Fitting a three-helix minibinder to a YbjN domain-containing protein

The target is a bacterial YbjN domain-containing protein, and the binder is a minibinder of 91 residues.

Target sequence: MLKPLLMSAVLLAATGTLSAAEIVDAKDPEKIRQLAQGYGSATLTTDSVGDPMIRGRIDGTGYTIMFYGCSQNLNCKNIQFTSAWQTNGQYTLEDMNQWNRVARFGKAYLDDEGDPVLEMNVNLDFGVTGRNLDDTLDWWRVALLKFRSEVLTK

Starting design, the first parent: MIDELYDKNYQEFMKQFEAILEKALEKGVTKENQHEVPAATLGMVLGLVAEIKEKHNLSDKQAEELFMLFHEYDVDLVGQFLEELAKLRQQ

This is the structural model for those sequences.
């Protein structure tokens, strides 16, 4: 058998072009991780209930992709981007509302600890093109960085 | 110097991390609130690094390097915690 690294590089290059035109959904968490890896580190793991989870970073900011609509921890239908920050209670519901009124992607709220959460839910049931999901990741990147730089200023 | 500061403060990091986990377990970890664990860990690392930065007069770049050392290992520890919870719930 050829060295895994060389075979993987050749196969990925050939299938990468075809995969860019491919339909993607939440049944393939590794494919979603590969797309997320284009924006920074991305690691596929599991959450506290055994569903798939991707832990990532974009420009130094951590986020998570949660998987929802799963059957026995598999065949999930939807994903949710989320990032959260433990704070000293300085952010208010008005701060979250001001963001929510103008932002087109990413909703913000305070969790039951009073900490800001930014999340973006994405339906992937019945699939989307790989290009569409890549564009969704870019919108998450924009929302995440904008929220951090313009809202979490206190 | 930064590796030495990391090593010297590792016990304090672990003490605070374990306190975060104990609080999460007392509250009960659900799919809906599990984000609180990495959020709390991040806040703790930022606070710890800020204290070390002030105590040792670190530059912004040095503090960032120290943050990355603690944060890289906290990612692994948080992941292990969530995976172990999933395993226990399947028993």
């Amino acid at each position: 058998m050829l060295k895994p690294l060389l075979m993987s590089a050749v196969l990925l290059a050939a299938t990468g072009t075809l995969s860019a035109a491919e339909i993607v959904d939440a049944k393939d968490p590794e494919k979603i991780r590969q797309l997320a890896q284009g924006y920074g580190s991305a690691t596929l793991t599991t959450d506290s209930v055994g569903d798939p989870m991707i832990r990532g970073r974009i420009d130094g900011t951590g986020y998570t992709i949660m998987f929802y609509g799963c059957s026995q921890n598999l065949n999930c239908k939807n994903i949710q981007f989320t990032s959260a920050w433990q704070t000293n209670g300085q952010y208010t519901l008005e701060d979250m509302n001001q963001w929510n009124r103008v932002a087109r992607f990413g909703k913000a709220y305070l969790d039951d600890e009073g900490d800001p959460v930014l999340e973006m839910n994405v339906n992937l049931d019945f699939g989307v093109t790989g290009r569409n999901l890549d564009d969704t990741l870019d919108w998450w990147r924009v929302a995440l960085l904008k929220f951090r730089s313009e809202v979490l200023t206190k | 110097m930064i590796d030495e500061l990391y090593d010297k403060n590792y016990q304090e990091f672990m003490k605070q991390f374990e306190a975060i986990l104990e609080k999460a377990l007392e509250k009960g970890v659900t799919k809906e609130n599990q984000h609180e664990v990495p959020a709390a860990t991040l806040g703790m690392v930022l606070g710890l690094v800020a204290e070390i930065k002030e105590k040792h007069n670190l530059s912004d770049k040095q503090a960032e390097e120290l943050f990355m050392l603690f944060h890289e290992y906290d990612v692994d520890l948080v992941g292990q915690f969530l995976e172990e919870l999933a395993k226990l719930r399947q028993q």

Both the structures and the outcomes below are computed, with each complex modelled and judged at its interface; none is measured. "The parent" always means the best design so far.

According to the prediction, the mutant with T to N at position 30, Q to N at position 34 and V to D at position 75 binds the target much worse than the parent. In the parent, Q34 on helix 2 hydrogen-bonds to the target's D47 and S48 and lies against M66, while V75 on helix 3 rests on R55 and bonds to it through its backbone. T30, in a loop, only grazes S48. The mutant has no reliable predicted placement, so its new contacts cannot be read. N is shorter than Q and probably reaches less of this site, but the three changes are not separated. The parent stays.

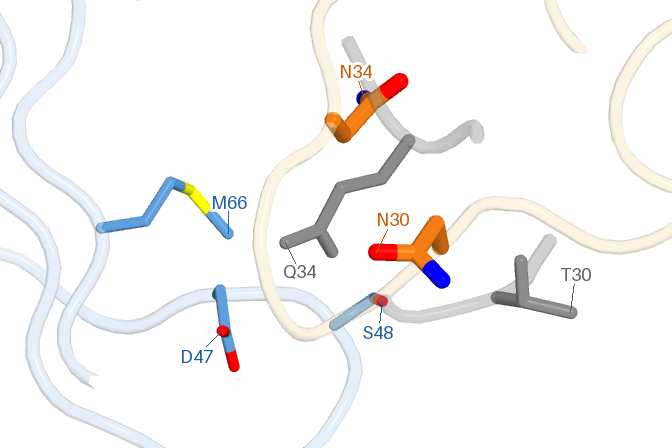
Close-up of T30N and Q34N laid onto the parent's pose, with the old side chains gray, the new ones orange and the target's D47, S48 and M66 blue. Here and below, any dashes link polar atoms that lie close in one sampled model; the text goes by what most predictions agree on, which may be fewer bonds.

Binder with Q to R at position 34, A to E at position 39 and L to M at position 82: a far weaker predicted hit than the parent. Q34 has the polar contacts just described, A39 on helix 2 sits against the target's A84 and W85, and L82 on helix 3 covers D47, S48 and M53. The model gives no dependable pose for the mutant. Putting a charged E beside A84 and W85 is a likely cost, though any of the changes could be responsible. The parent is unchanged.

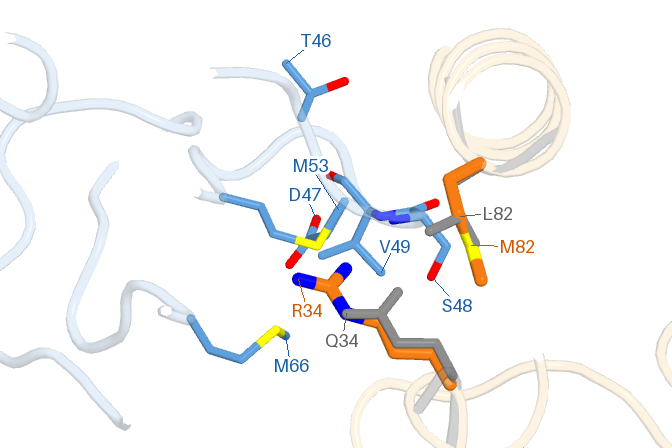
Close-up of Q34R and L82M laid onto the parent's pose, with the target's T46, D47, S48, V49, M53 and M66.

The predicted binding outcome for K to E at position 8, with the parent as the point of comparison, is a large loss. K8 lies on helix 1 and has no lasting contact with the target, and the mutant's pose cannot be trusted. The change reverses a charge, but the contacts do not explain why that should matter so much here. The parent stays.

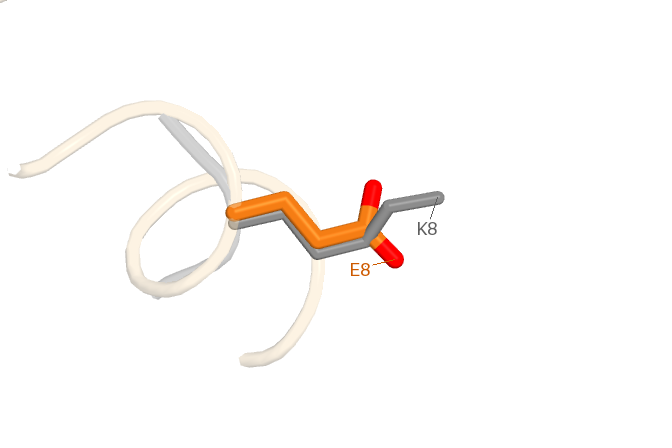
Close-up of K8E laid onto the parent's pose, with no target residue near enough to be drawn.

In silico, K to Y at position 27, V to E at position 78 and L to K at position 82 should greatly lower affinity for the target. In the parent, K27 on helix 1 forms a salt bridge with the target's E113, V78 on helix 3 lies against R55, and L82 covers D47, S48 and M53. No settled pose emerges for the mutant. Two nonpolar contacts become charged and one charge pair is removed, which plausibly hurts, but the shares cannot be divided. The parent is kept.

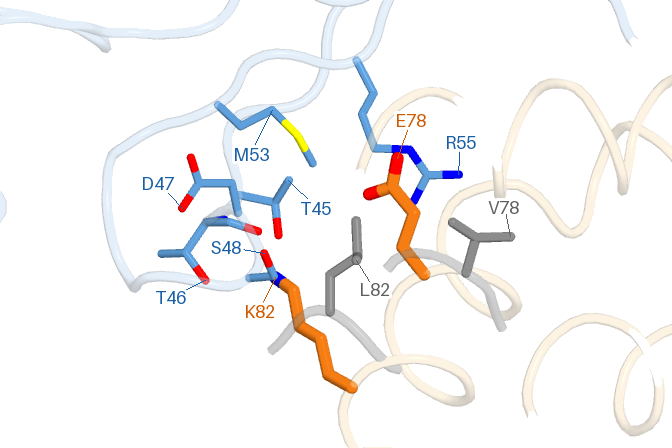
Close-up of L82K and V78E laid onto the parent's pose, with the target's T45, T46, D47, S48, M53 and R55.

Per the model, K to I at position 23, V to M at position 78 and G to S at position 79 probably impair recognition of the target severely. K23 on helix 1 has no steady partner in the parent, V78 rests on the target's R55, and G79 beside it makes only slight contact with R55. The mutant's placement is too uncertain to interpret. M is still nonpolar, so the contacts alone do not account for the size of the loss. The parent stays.

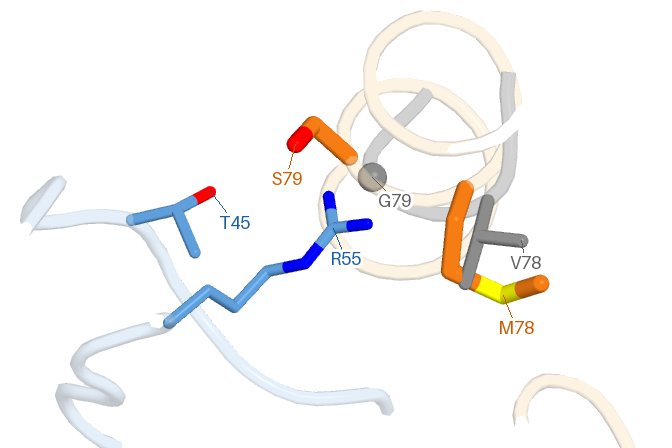
Close-up of V78M and G79S laid onto the parent's pose, with the target's T45 and R55.

According to the prediction, the mutant with E to Y at position 36, V to S at position 75 and L to Q at position 85 binds the target worse than the parent. E36 on helix 2 sits near the target's D111 and E113, acid facing acid; Y36 removes that clash of charge and lies against E113. K23 also gains a salt bridge with E113. On helix 3, Q85 keeps L85's contact with S48, but S75 loses the backbone bond to R55 and most of the contact there. The smaller, polar S probably covers R55 less well, though the changes came together. The parent is retained.

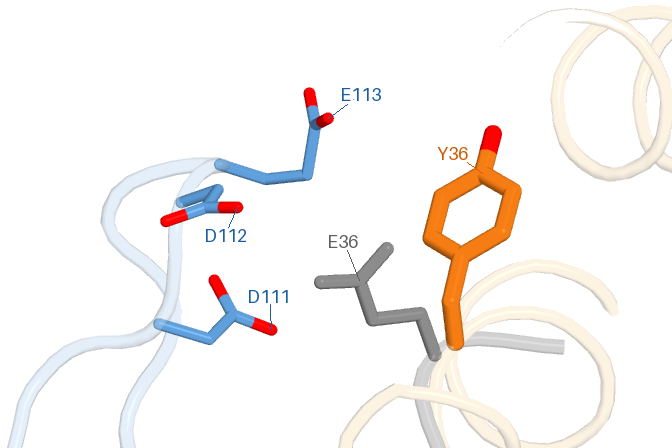
Close-up of E36Y, with the target's D111, D112 and E113.

Binder with V to T at position 29, D to S at position 76 and A to E at position 86: a far weaker predicted hit than the parent. V29, in a loop, just reaches the target's S48; D76 on helix 3 has no steady contact; A86, also on helix 3, lightly touches D47, S48, V49 and G50. The mutant has no credible pose. E86 would bring a larger, negative side chain close to the negative D47, a likely penalty, but it is not tested alone. The parent stays.

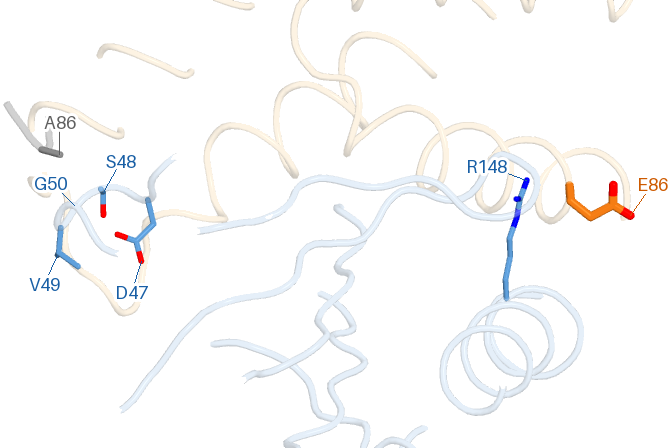
Close-up of A86E laid onto the parent's pose, with the target's D47, S48, V49, G50 and R148.

The predicted binding outcome for Y to L at position 73, with the parent as the point of comparison, is a large loss. Y73 is on helix 3 without a steady target contact, and the mutant cannot be placed with confidence. L lacks the aromatic ring and the hydroxyl, which may matter within the binder itself, but the interface contacts give no explanation. The parent is unchanged.

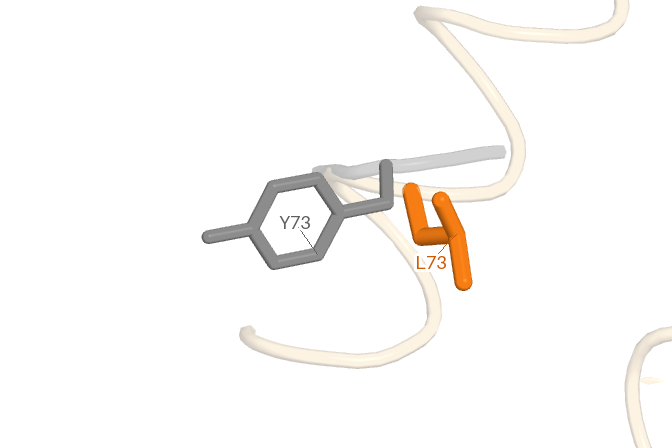
Close-up of Y73L laid onto the parent's pose, with no target residue near enough to be drawn.

In silico, E to R at position 36, A to W at position 39 and L to K at position 42 should not noticeably alter affinity for the target. R36 replaces a repelling charge with salt bridges to the target's D111 and D115, and W39 extends A39's contact with A84 and W85 to Q86. K42 gives up a slight touch on W85. The pose shifts, however, and H35's bond to D111, M68's contact with R57 and V75's backbone bond to R55 disappear. Gains and losses may roughly cancel. The parent stays, without these changes.

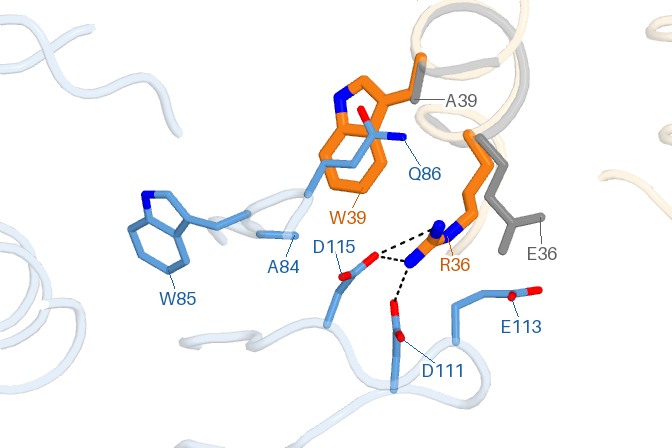
Close-up of A39W and E36R, with the old binder laid onto the new pose and the target's A84, W85, Q86, D111, E113 and D115.

Per the model, G to P at position 43 probably impairs recognition of the target severely. G43 lies in helix 2 and only brushes the target's Q86, so little direct contact is at stake. The mutant has no trustworthy pose. P fits poorly inside most helices, so the likelier harm is to the binder's own shape. The parent is kept.

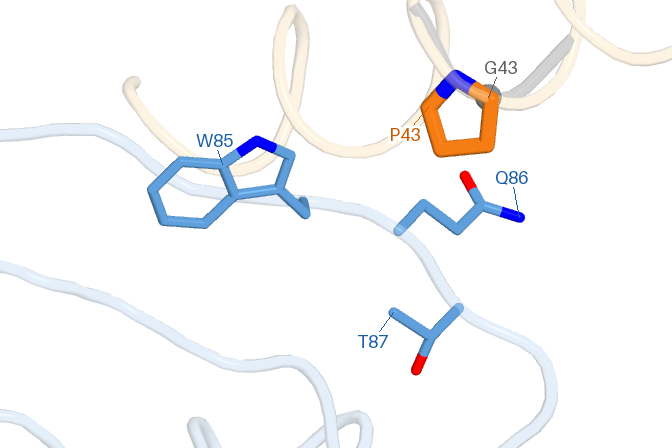
Close-up of G43P laid onto the parent's pose, with the target's W85, Q86 and T87.

According to the prediction, the mutant with L to K at position 82 binds the target much worse than the parent. Here the change stands alone. L82 fills a space against the target's D47, S48 and M53, and with K82 no firm pose is found. K could in principle attract D47, yet a charged side chain probably suits the contact with M53 poorly. The parent stays.

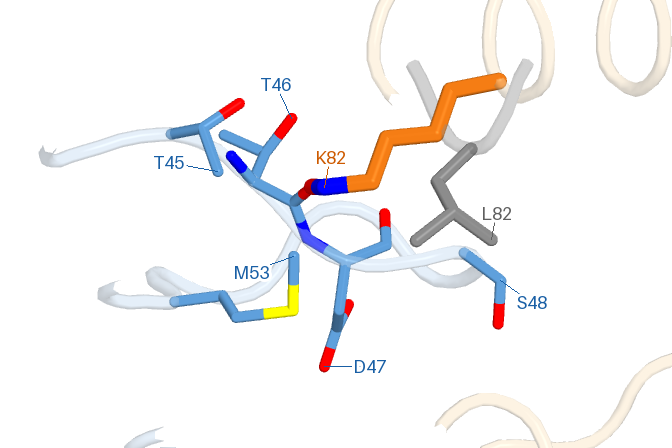
Close-up of L82K, with the target's T45, T46, D47, S48 and M53.

Binder with A to V at position 40, L to V at position 42 and M to I at position 68: a far stronger predicted hit than the parent. The pose shifts. V40 on helix 2 now lies against the target's Q86, which A40 only grazed, and V42 moves from the edge of W85 to light contact with R55 and G62. I68 on helix 3 loses M68's hold on R57. Elsewhere, K23 pairs with E113, H35 meets T82 and P38 meets R55, while K27's salt bridge with E113 and H35's bond to D111 are lost. The new placement probably matters more than any one contact, and the credit cannot be divided. All three changes carry forward in the new parent.

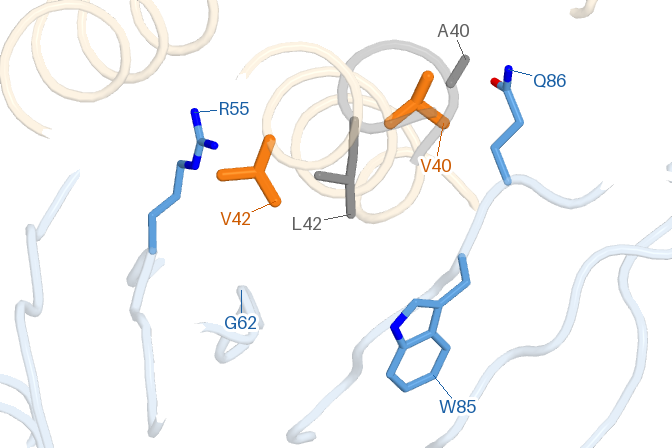
Close-up of L42V and A40V, with the target's R55, G62, W85 and Q86.

The predicted binding outcome for K to F at position 27, V to P at position 75 and L to M at position 82, with the new parent as the point of comparison, is a large loss. K27 now only skims the target's D111 and E113, V75 lies against T43 and R55, and L82 still covers D47, S48 and M53. The mutant's pose is unreliable. P75 falls within helix 3, where it may disturb the helix, but the blame remains shared. The parent stays.

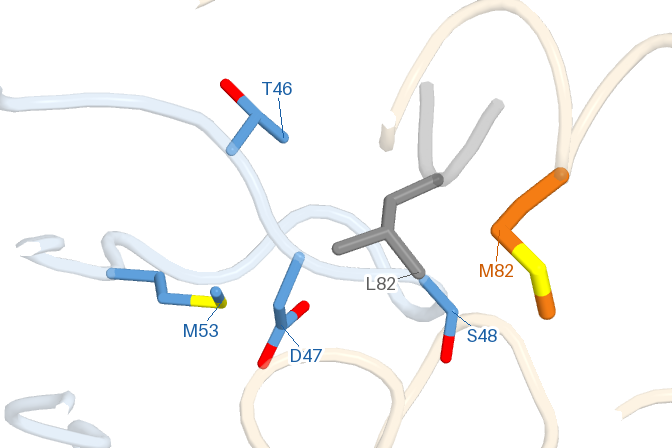
Close-up of L82M laid onto the parent's pose, with the target's T46, D47, S48 and M53.

In silico, Q to R at position 34, E to Q at position 64 and R to L at position 89 should greatly lower affinity for the target. Q34 keeps its bonds to D47 and S48 in this parent, E64 on helix 3 forms a salt bridge with the target's R57, and R89 hydrogen-bonds to S48, including its backbone. No dependable pose is predicted for the mutant. L89 cannot make R89's side-chain hydrogen bonds, a probable part of the loss. The parent is unchanged.

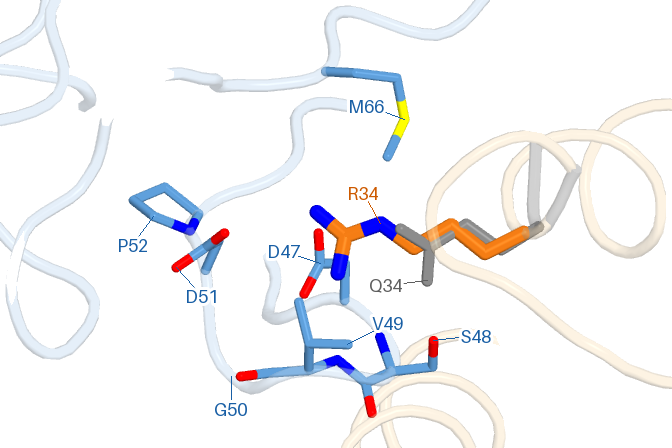
Close-up of Q34R laid onto the parent's pose, with the target's D47, S48, V49, G50, D51, P52 and M66.

Per the model, L to F at position 82 probably enhances recognition of the target. F82 touches the same D47, S48 and M53 as L82 did, while H35's contact with T82 and A86's with S48 drop away. The larger aromatic ring probably fills this space better. The change is made alone, so the predicted gain belongs to it, and it joins the parent.

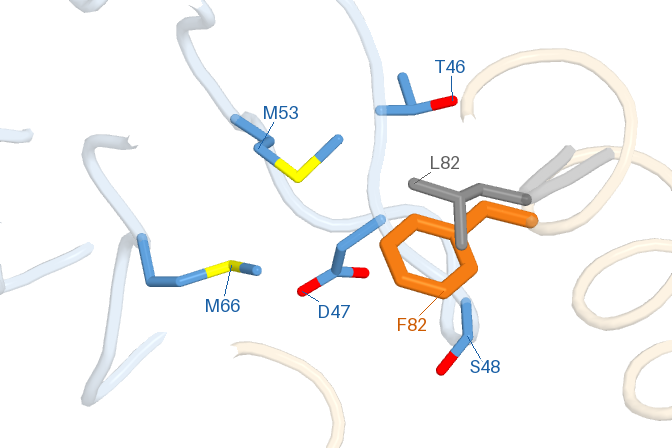
Close-up of L82F, with the target's T46, D47, S48, M53 and M66.

This last mutant is the best design overall, predicted to bind far better than the starting design, from which it differs by A40V, L42V, M68I and L82F.

Final design: MIDELYDKNYQEFMKQFEAILEKALEKGVTKENQHEVPAVTVGMVLGLVAEIKEKHNLSDKQAEELFILFHEYDVDLVGQFFEELAKLRQQ

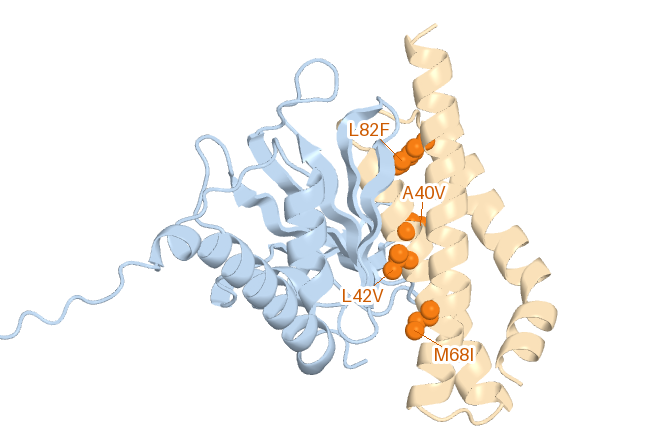
The whole final complex, with the target pale blue, the binder pale orange and the side chains that differ from the start shown as orange spheres.

What does this target want from a binder? The predictions favor a large nonpolar side chain at position 82, against the target's D47, S48 and M53: F is preferred to L, and K alone is strongly disfavored. M there appears only in company, so its own effect is unknown. Around this spot, polar and charged partners suit the target's strand and loop: K31 pairs with D47 and D51, Q34 bonds to D47 and S48, and R89 bonds to S48. Replacements at 34 and 89 fare badly, though always alongside other changes.

The target's acidic patch, D111 to E113, favors positive side chains, as K23 and K27 provide in the final model, but R36 shows that a new salt bridge need not bring a net gain. Near R55 and R57, nonpolar residues such as P38, V75 and I68 give cover, with D74 adding a charge pair to R55. Proline at position 43 is best avoided, and so are K8E and Y73L, even though those two sites do not steadily touch the target. A binder's own framework may matter as much as its contacts.